Reshaping a minibinder against a Pseudomonas DUF3158 family protein

The target, a DUF3158 family protein from Pseudomonas: MEQGELGVAEKRRRQVGGTPFTLLPARLIEQRTSARTTFLRWQHIATRRMGVGVWSEMLRQDKTPEYLLQDLYEMELQRITLNMQISLIHSIGKQAAECAEKMGQAEAEFMGRLQQSQTRPGSVGM

The starting binder: SEIARELEEIVRRYTERFEEAMRTISNPEEFLLAIGRIYGEMLRELIEFQERNGLLYNLPGFDRVIEYANMTPEELAEVFLEAAREDRQ

Predicted starting complex, target first:
Amino acid sequence: MEQGELGVAEKRRRQVGGTPFTLLPARLIEQRTSARTTFLRWQHIATRRMGVGVWSEMLRQDKTPEYLLQDLYEMELQRITLNMQISLIHSIGKQAAECAEKMGQAEAEFMGRLQQSQTRPGSVGM
Amino acid sequence: SEIARELEEIVRRYTERFEEAMRTISNPEEFLLAIGRIYGEMLRELIEFQERNGLLYNLPGFDRVIEYANMTPEELAEVFLEAAREDRQ
């Protein structure tokens, strides 16, 4: 049995770069930090205001087409999910790597000290 | 609400797996690879969650999530090491 097939997500994504999504006053953008971290944020196009408040205003405004409300809701759910998937690199992955490096260094020093005891005398009697 | 509940359940299960790895694995290399494996599985399950719920908009960053989901635990471990190195600069 094959596991991990991602064909639908790889091939059949809804495009949001065209009409009617371009009629909205806000868009999702990718904000990069260092170390391969990316976060999606809503950006109001005219004012450059950022954040979920931009989405909330857009959802509440009467001028937002009613046929887009479901899409806006689903895009926000997806934003939350994608941000969580990527943020784990910094909350768990990076910390695991740092822990492993520190533990490796401690083990090397400990094993070196044990070997010094076994090879007595380790003095500098050149 | 039901979508949120489904997400919370997935996250809870993987949180438990991360915690179990932290409690039981003392070898540094084994630990880093275990975290990579658990993270990769979580990414794939969350992509399936997005598929089940129609959350398949072509948003920025989705390509990166899919890229990571296709990595081996060894490749993900390298991503983690690179991230840790970059933050120290």

All structures and binding outcomes here were computed, not measured, so each is a prediction.

The first design changed the binder by Asp63Glu, Tyr68Asp and Arg88Met. Computationally, it bound less well than the running best, which was still the starting binder. Salt bridges from Asp63 to the target's Arg13 and from Arg88 to its Glu101 disappeared, although Glu63 kept the negative charge. Asp68 also lost the tyrosine's hydrogen bond to the backbone of target Arg36 and most of its contact with Ile89. The changes were dropped.

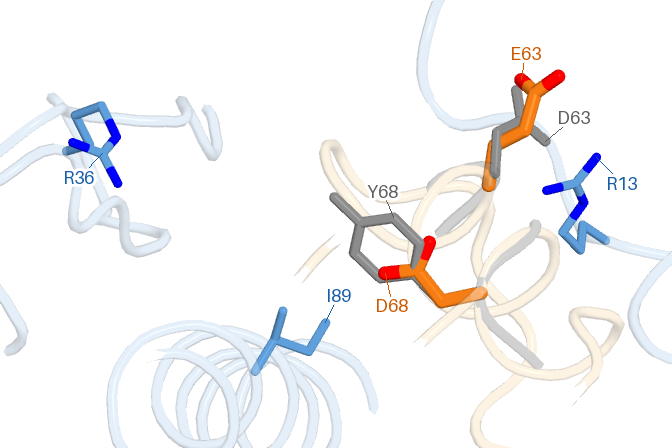
Tyr68Asp and Asp63Glu near target Arg13, Arg36 and Ile89, with old side chains gray, new ones orange and target residues blue. These views use one predicted model apiece and draw its polar contacts as dashes; the discussion ignores those that don't recur across predictions.

Carrying Leu32Asp, Asn70His and Arg88His, the modelled complex appeared less stable than the running best. His70 preserved a hydrogen bond to the target's Glu10, but His88 gave up the Glu101 salt bridge. In the binder's second helix, Leu32 had rested on target Ala96 and Ala97, whereas aspartate found no lasting contact, plausibly because alanines offer its charge no partner. None was kept.

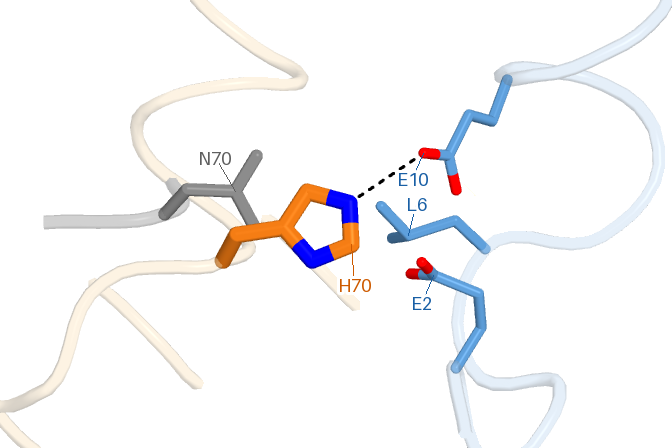
Asn70His with target Glu2, Leu6 and Glu10.

For the Glu51Trp, Asn70Lys and Leu81Met variant, predicted affinity held roughly steady. Trp51 lay against the target's Glu5 and Val8 but lost glutamate's hydrogen bond to the Ala9 backbone. Lys70 turned a hydrogen bond with target Glu10 into a salt bridge, while Met81 made less contact than leucine had. Gains and losses may have cancelled, and the starting binder stayed.

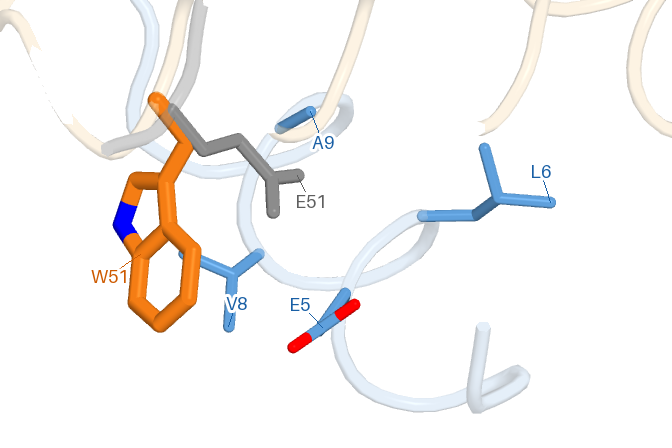
Glu51Trp beside target Glu5, Leu6, Val8 and Ala9.

With Val11Asn, Phe31Arg and Ala83Ile, the running best was predicted to be outperformed. In the fourth helix, Ala83 had hardly reached the target, while the larger isoleucine settled against its Ile89, His90 and Lys94. That added packing is a plausible source of the gain, since Asn11 merely retained contact with target Met84 and Arg31 lost phenylalanine's contact with Ala96. All three were carried forward.

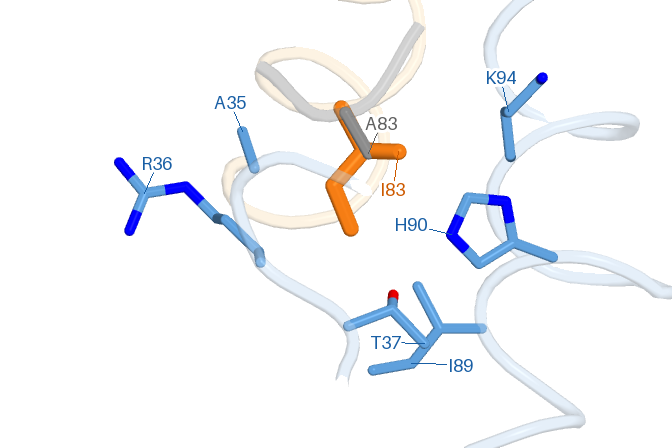
Ala83Ile with target residues including Ile89, His90 and Lys94.

The computed effect of Ile47Val, Gln50Asn and Arg88Glu on binding was strongly unfavorable. The complex could not be modelled reliably, so the new contacts are unknown. Ile47 had touched the target's Leu6, and Gln50 had hydrogen-bonded to its Gln78 and Gln85. Shorter side chains might fall short of those partners, and Glu88 might repel target Glu101. The set was discarded.

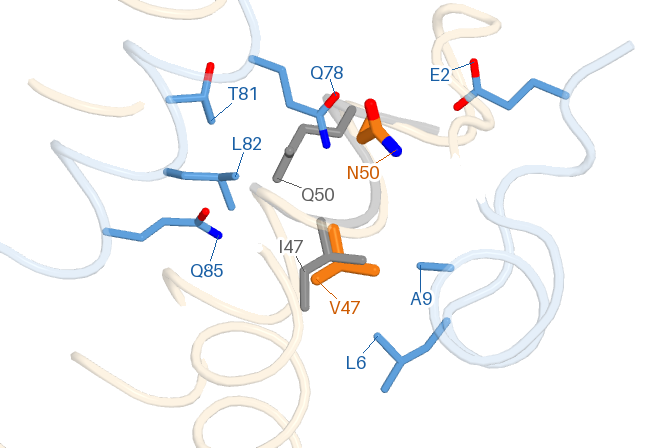
Gln50Asn and Ile47Val laid onto the earlier design's pose, near target Leu6, Gln78, Thr81 and Gln85.

In simulations, the Met22Phe, Tyr57Leu and Asn58Pro variant bound far less favorably than the running best. Phe22 kept methionine's contacts, but the loop after the binder's second helix lost many. Leu57 could not reproduce tyrosine's hydrogen bonds to the target's Asp71 and Glu74. Asn58 had bonded to target Arg13 and Gln15 and paired backbones with Arg14, whereas proline, which lacks a backbone NH, held no stable contact. These changes were left behind.

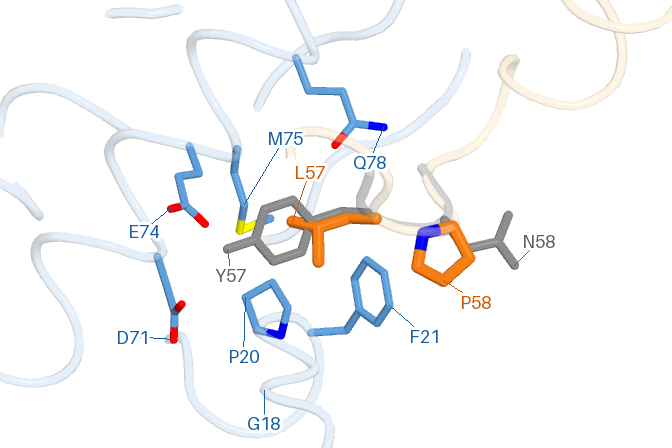
Tyr57Leu and Asn58Pro with target residues including Phe21, Asp71, Glu74, Met75 and Gln78.

Computationally, the binder carrying Met22Phe, Pro28Gly and Gly61Leu compared favorably with the running best. Gly61 had only brushed the target's Glu30, while leucine extended from the loop onto the strand residues Glu30, Thr38, Phe39 and Leu40. Covering this surface may have outweighed Gly28's weaker contact with target Ala100 and Met103. Phe22 lay on target Gln95 and Ala96. This became the running best.

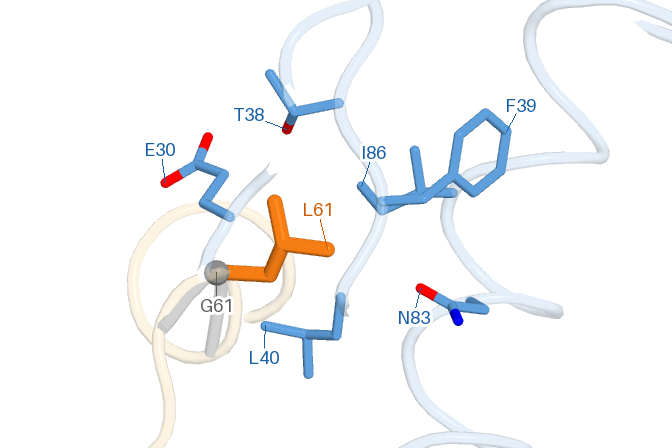
Gly61Leu with target residues including Glu30, Thr38, Phe39 and Leu40.

Carrying Phe22Asn, Leu32Met and Met42Asn, the modelled complex appeared about as stable as the running best. All three positions loosened their hold on the target helix running from Leu88 to Ala100. Meanwhile, binder Phe18, Tyr39 and Val79 gained contacts with target Leu88, Ile92 and Ile89, respectively, which may have compensated. The running best was retained.

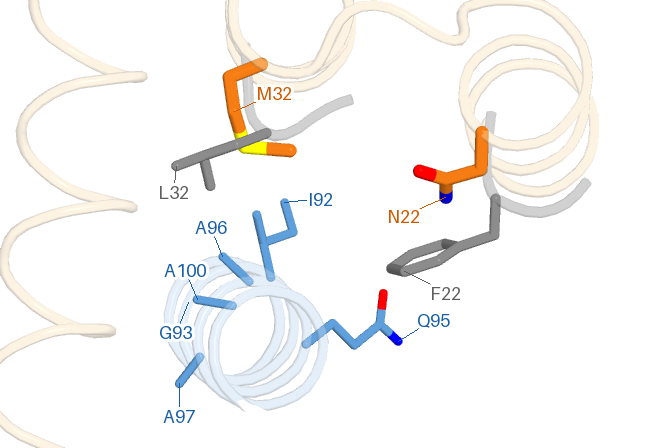
Leu32Met and Phe22Asn near target Gln95, Ala96, Ala97 and Ala100.

For the Glu48Ala, Tyr57Trp and Ile83Leu variant, predicted affinity declined. Ala48 removed a negative charge near the target's Glu5. Trp57 occupied much the same site as tyrosine and still bonded to target Glu74, but missed Asp71, suggesting that ring size cannot stand in for the hydroxyl. Leu83 traded target Arg36 and His90 for Lys94. None was adopted.

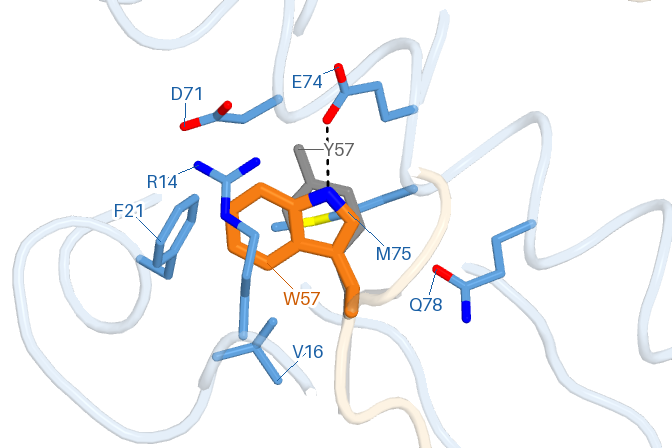
Tyr57Trp among target residues including Arg14, Phe21, Asp71 and Glu74.

With Phe18Arg, Arg31Leu and Leu46Thr, the running best was predicted to be surpassed. Arg31 had only grazed the target's Cys99 and Met103, and leucine sat against both, a natural match for these nonpolar side chains. In the same binder helix, Thr46 exchanged leucine's packing for a hydrogen bond to target Gln85. Arg18 kept contact with target Ile92. All three went forward, their individual contributions unresolved.

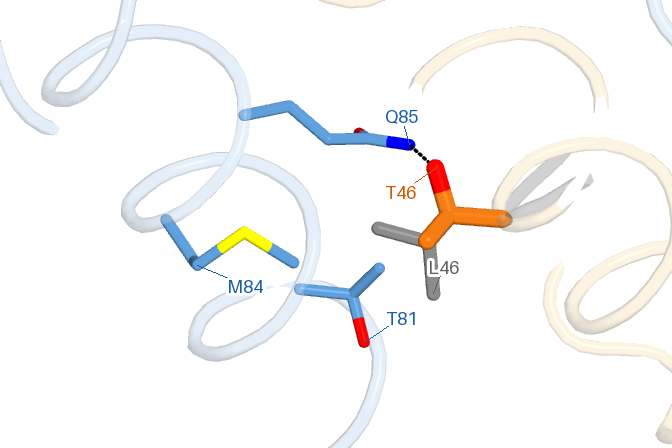
Leu46Thr beside target Thr81, Met84 and Gln85.

The computed effect of Phe22Leu, Leu59Arg and Phe62Leu was strongly unfavorable for binding. The loop's Leu59 had nestled among the target's Leu28, Leu40, Gln78 and Leu82. Arginine made no lasting contact, probably because this largely oily pocket accommodates charge poorly. Leu62 kept target Leu82 but lost Ala9 and Arg13, and Leu22 scarcely reached the target. The changes were dropped.

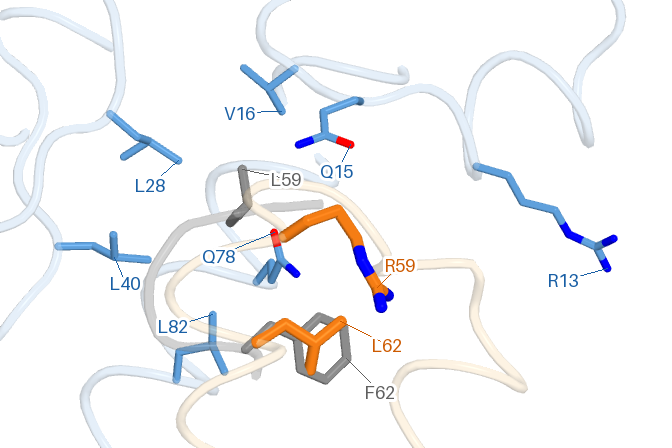
Leu59Arg and Phe62Leu with target residues including Arg13, Leu28, Leu40 and Leu82.

In simulations, the Leu59Ile, Leu61Ile and Leu81Gln variant bound much less favorably than the running best. Ile59 kept all of leucine's partners, Ile61 remained on the target's Thr38, Leu40 and Ile86, and position 81 stayed marginal. Binder Asn58 did lose its hydrogen bond to target Arg13, so branching near the backbone may have disturbed the loop, but the contacts do not explain so large a decline. The running best stood.

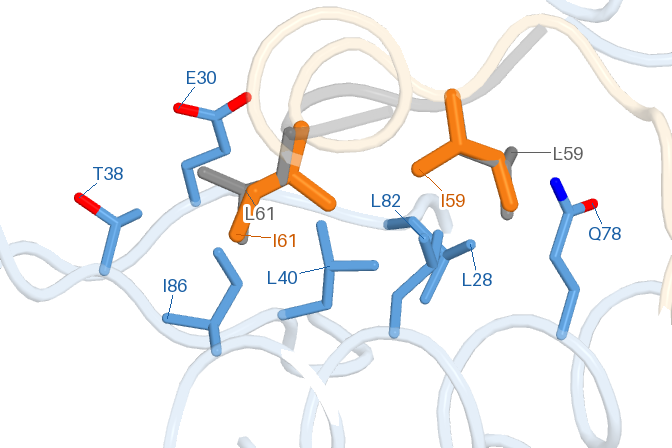
Leu61Ile and Leu59Ile near target Leu28, Glu30, Thr38, Leu40 and Leu82.

Computationally, the binder carrying Tyr39Gly, Leu55Arg and Phe80Val fell far behind the running best. Tyr39 had covered the target's Leu88, Ile89 and Ile92 and bonded to the Gln85 backbone, none of which glycine could replace. Arg55 lost leucine's packing on target Glu74, Leu77 and Gln78, and its backbone bond moved from Gln78 to Glu74. Val80 shifted from target Ile89 to Ile92. Nothing was kept.

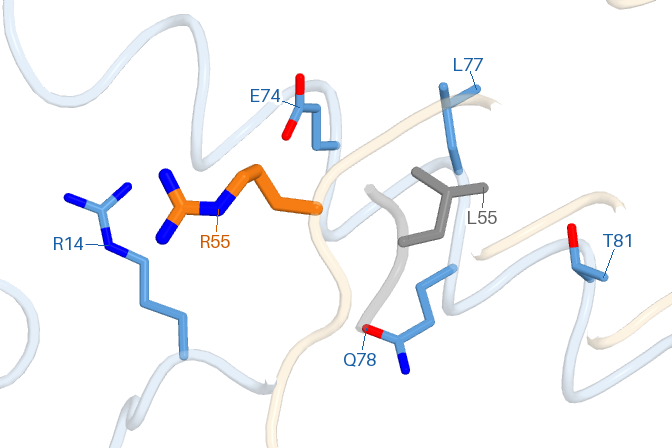
Leu55Arg with target residues including Glu74, Leu77 and Gln78.

Carrying Ile3Val, Ile35Lys and Phe49Leu, the modelled complex appeared far less stable than the running best. The smaller Val3 and Leu49 lost hold of the target's Leu77 and Thr81, respectively. Lys35 hydrogen-bonded to target Gln95 instead of resting on Ala96, and binder Phe22 and Leu31 lost contacts nearby. One polar bond apparently could not repay the lost packing, and the set was discarded.

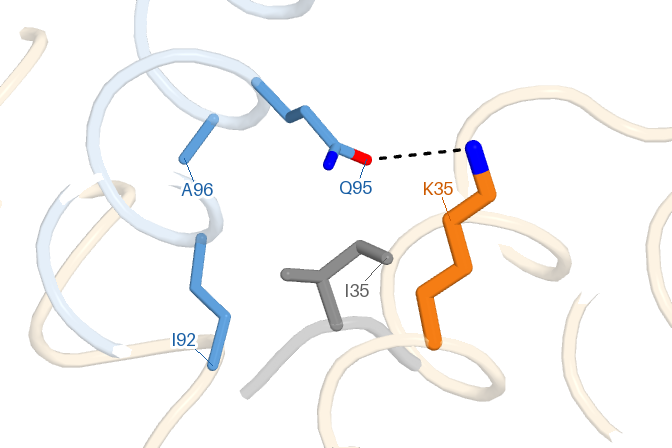
Ile35Lys beside target Ile92, Gln95 and Ala96.

For the Thr46Leu, Asp63Gly and Phe80Leu variant, predicted affinity declined sharply. Restoring Leu46 swapped the hydrogen bond to the target's Gln85 for packing, and Gly63 removed the salt bridge to its Arg13. Leu80 kept phenylalanine's partners and added target Ile92. Leu46 had served in earlier running bests, which makes the lost salt bridge a reasonable suspect, though unproven. The changes were not adopted.

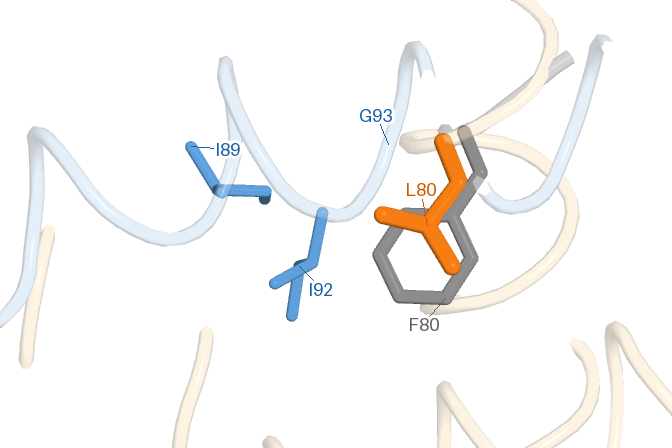
Phe80Leu with target Ile89, Ile92 and Gly93.

Against the Leu32Ile, Leu55Ile and Leu61Phe variant, the running best was predicted to be much the better binder. Phe61 touched the same target residues as leucine, while Ile32 kept only target Ala97, losing Ala96 and Ala100. Ile55 preserved its packing but lost the backbone hydrogen bond to target Gln78, perhaps because its branching altered the loop's shape. None went forward.

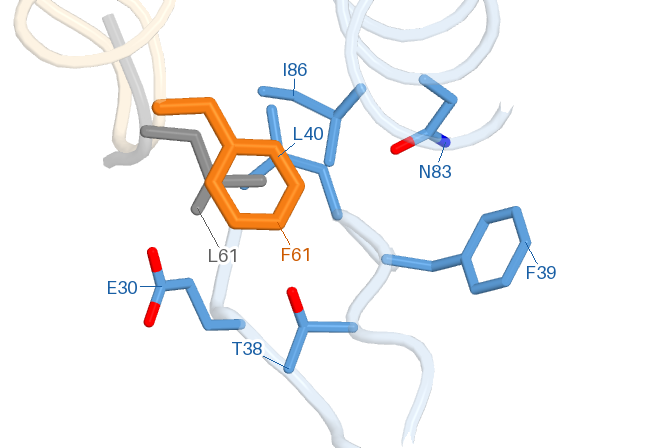
Leu61Phe with target residues including Glu30, Thr38, Phe39, Leu40 and Ile86.

The computed effect of Leu31Val, Leu55Ile and Asp63Gln on binding was strongly unfavorable. Val31 touched the target's Ala100 instead of Cys99 and Met103, and neutral Gln63 could not form the salt bridge to its Arg13. Ile55 again lost the backbone bond to target Gln78, strengthening the suspicion that this position needs leucine's shape. These changes were also dropped.

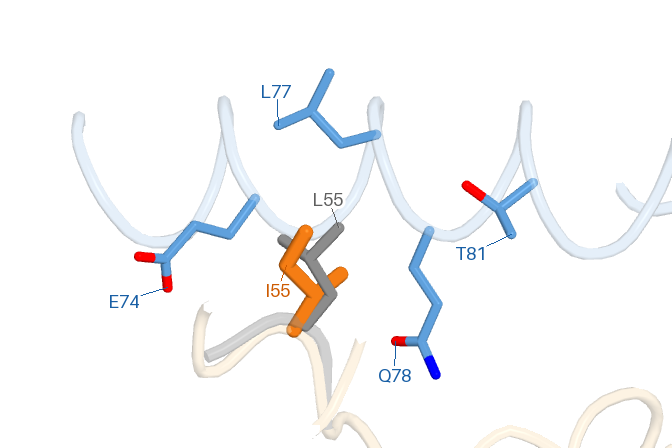
Leu55Ile beside target Glu74, Leu77, Gln78 and Thr81.

The best design overall was therefore the tenth, predicted to bind far better than the start. It carried Val11Asn, Phe18Arg, Met22Phe, Pro28Gly, Phe31Leu, Leu46Thr, Gly61Leu and Ala83Ile, and its interface was modelled with confidence.

Its sequence: SEIARELEEINRRYTERREEAFRTISNGEELLLAIGRIYGEMLRETIEFQERNGLLYNLPLFDRVIEYANMTPEELAEVFLEIAREDRQ

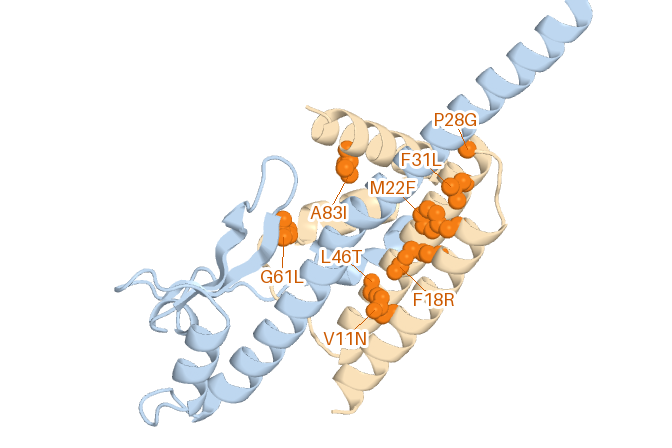
The whole final complex, with the target pale blue, the binder pale orange and side chains that differ from the start as orange spheres.

Because changes always came in groups, the preferences of this target are inferences. The predictions favor a closely fitted binder loop, with leucines at 55, 59 and 61 covering the target's Leu77, its Leu28 and Leu40 pocket, and its neighboring strand surface. Within that loop they favor Tyr57, bonding to target Asp71 and Glu74, and Asn58, bonding to target Arg13, Arg14 and Gln15.

Along the target's long helix, they favor nonpolar packing from binder Leu31, Leu32, Ile35, Tyr39, Phe80 and Ile83, with Thr46 and Gln50 as polar partners for target Gln85. They also favor binder Asp63 opposite target Arg13 and binder Arg88 opposite target Glu101, since every design that replaced either was predicted to bind worse. Positions 22, 42, 51 and 70 looked more forgiving.

The predictions argue against charges at binder positions 32, 35, 55 and 59, proline at 58, and trimming side chains that already reach the target. Even swapping leucine for isoleucine in the loop appeared only in designs predicted to bind far worse, so shape seems to matter there as much as hydrophobicity.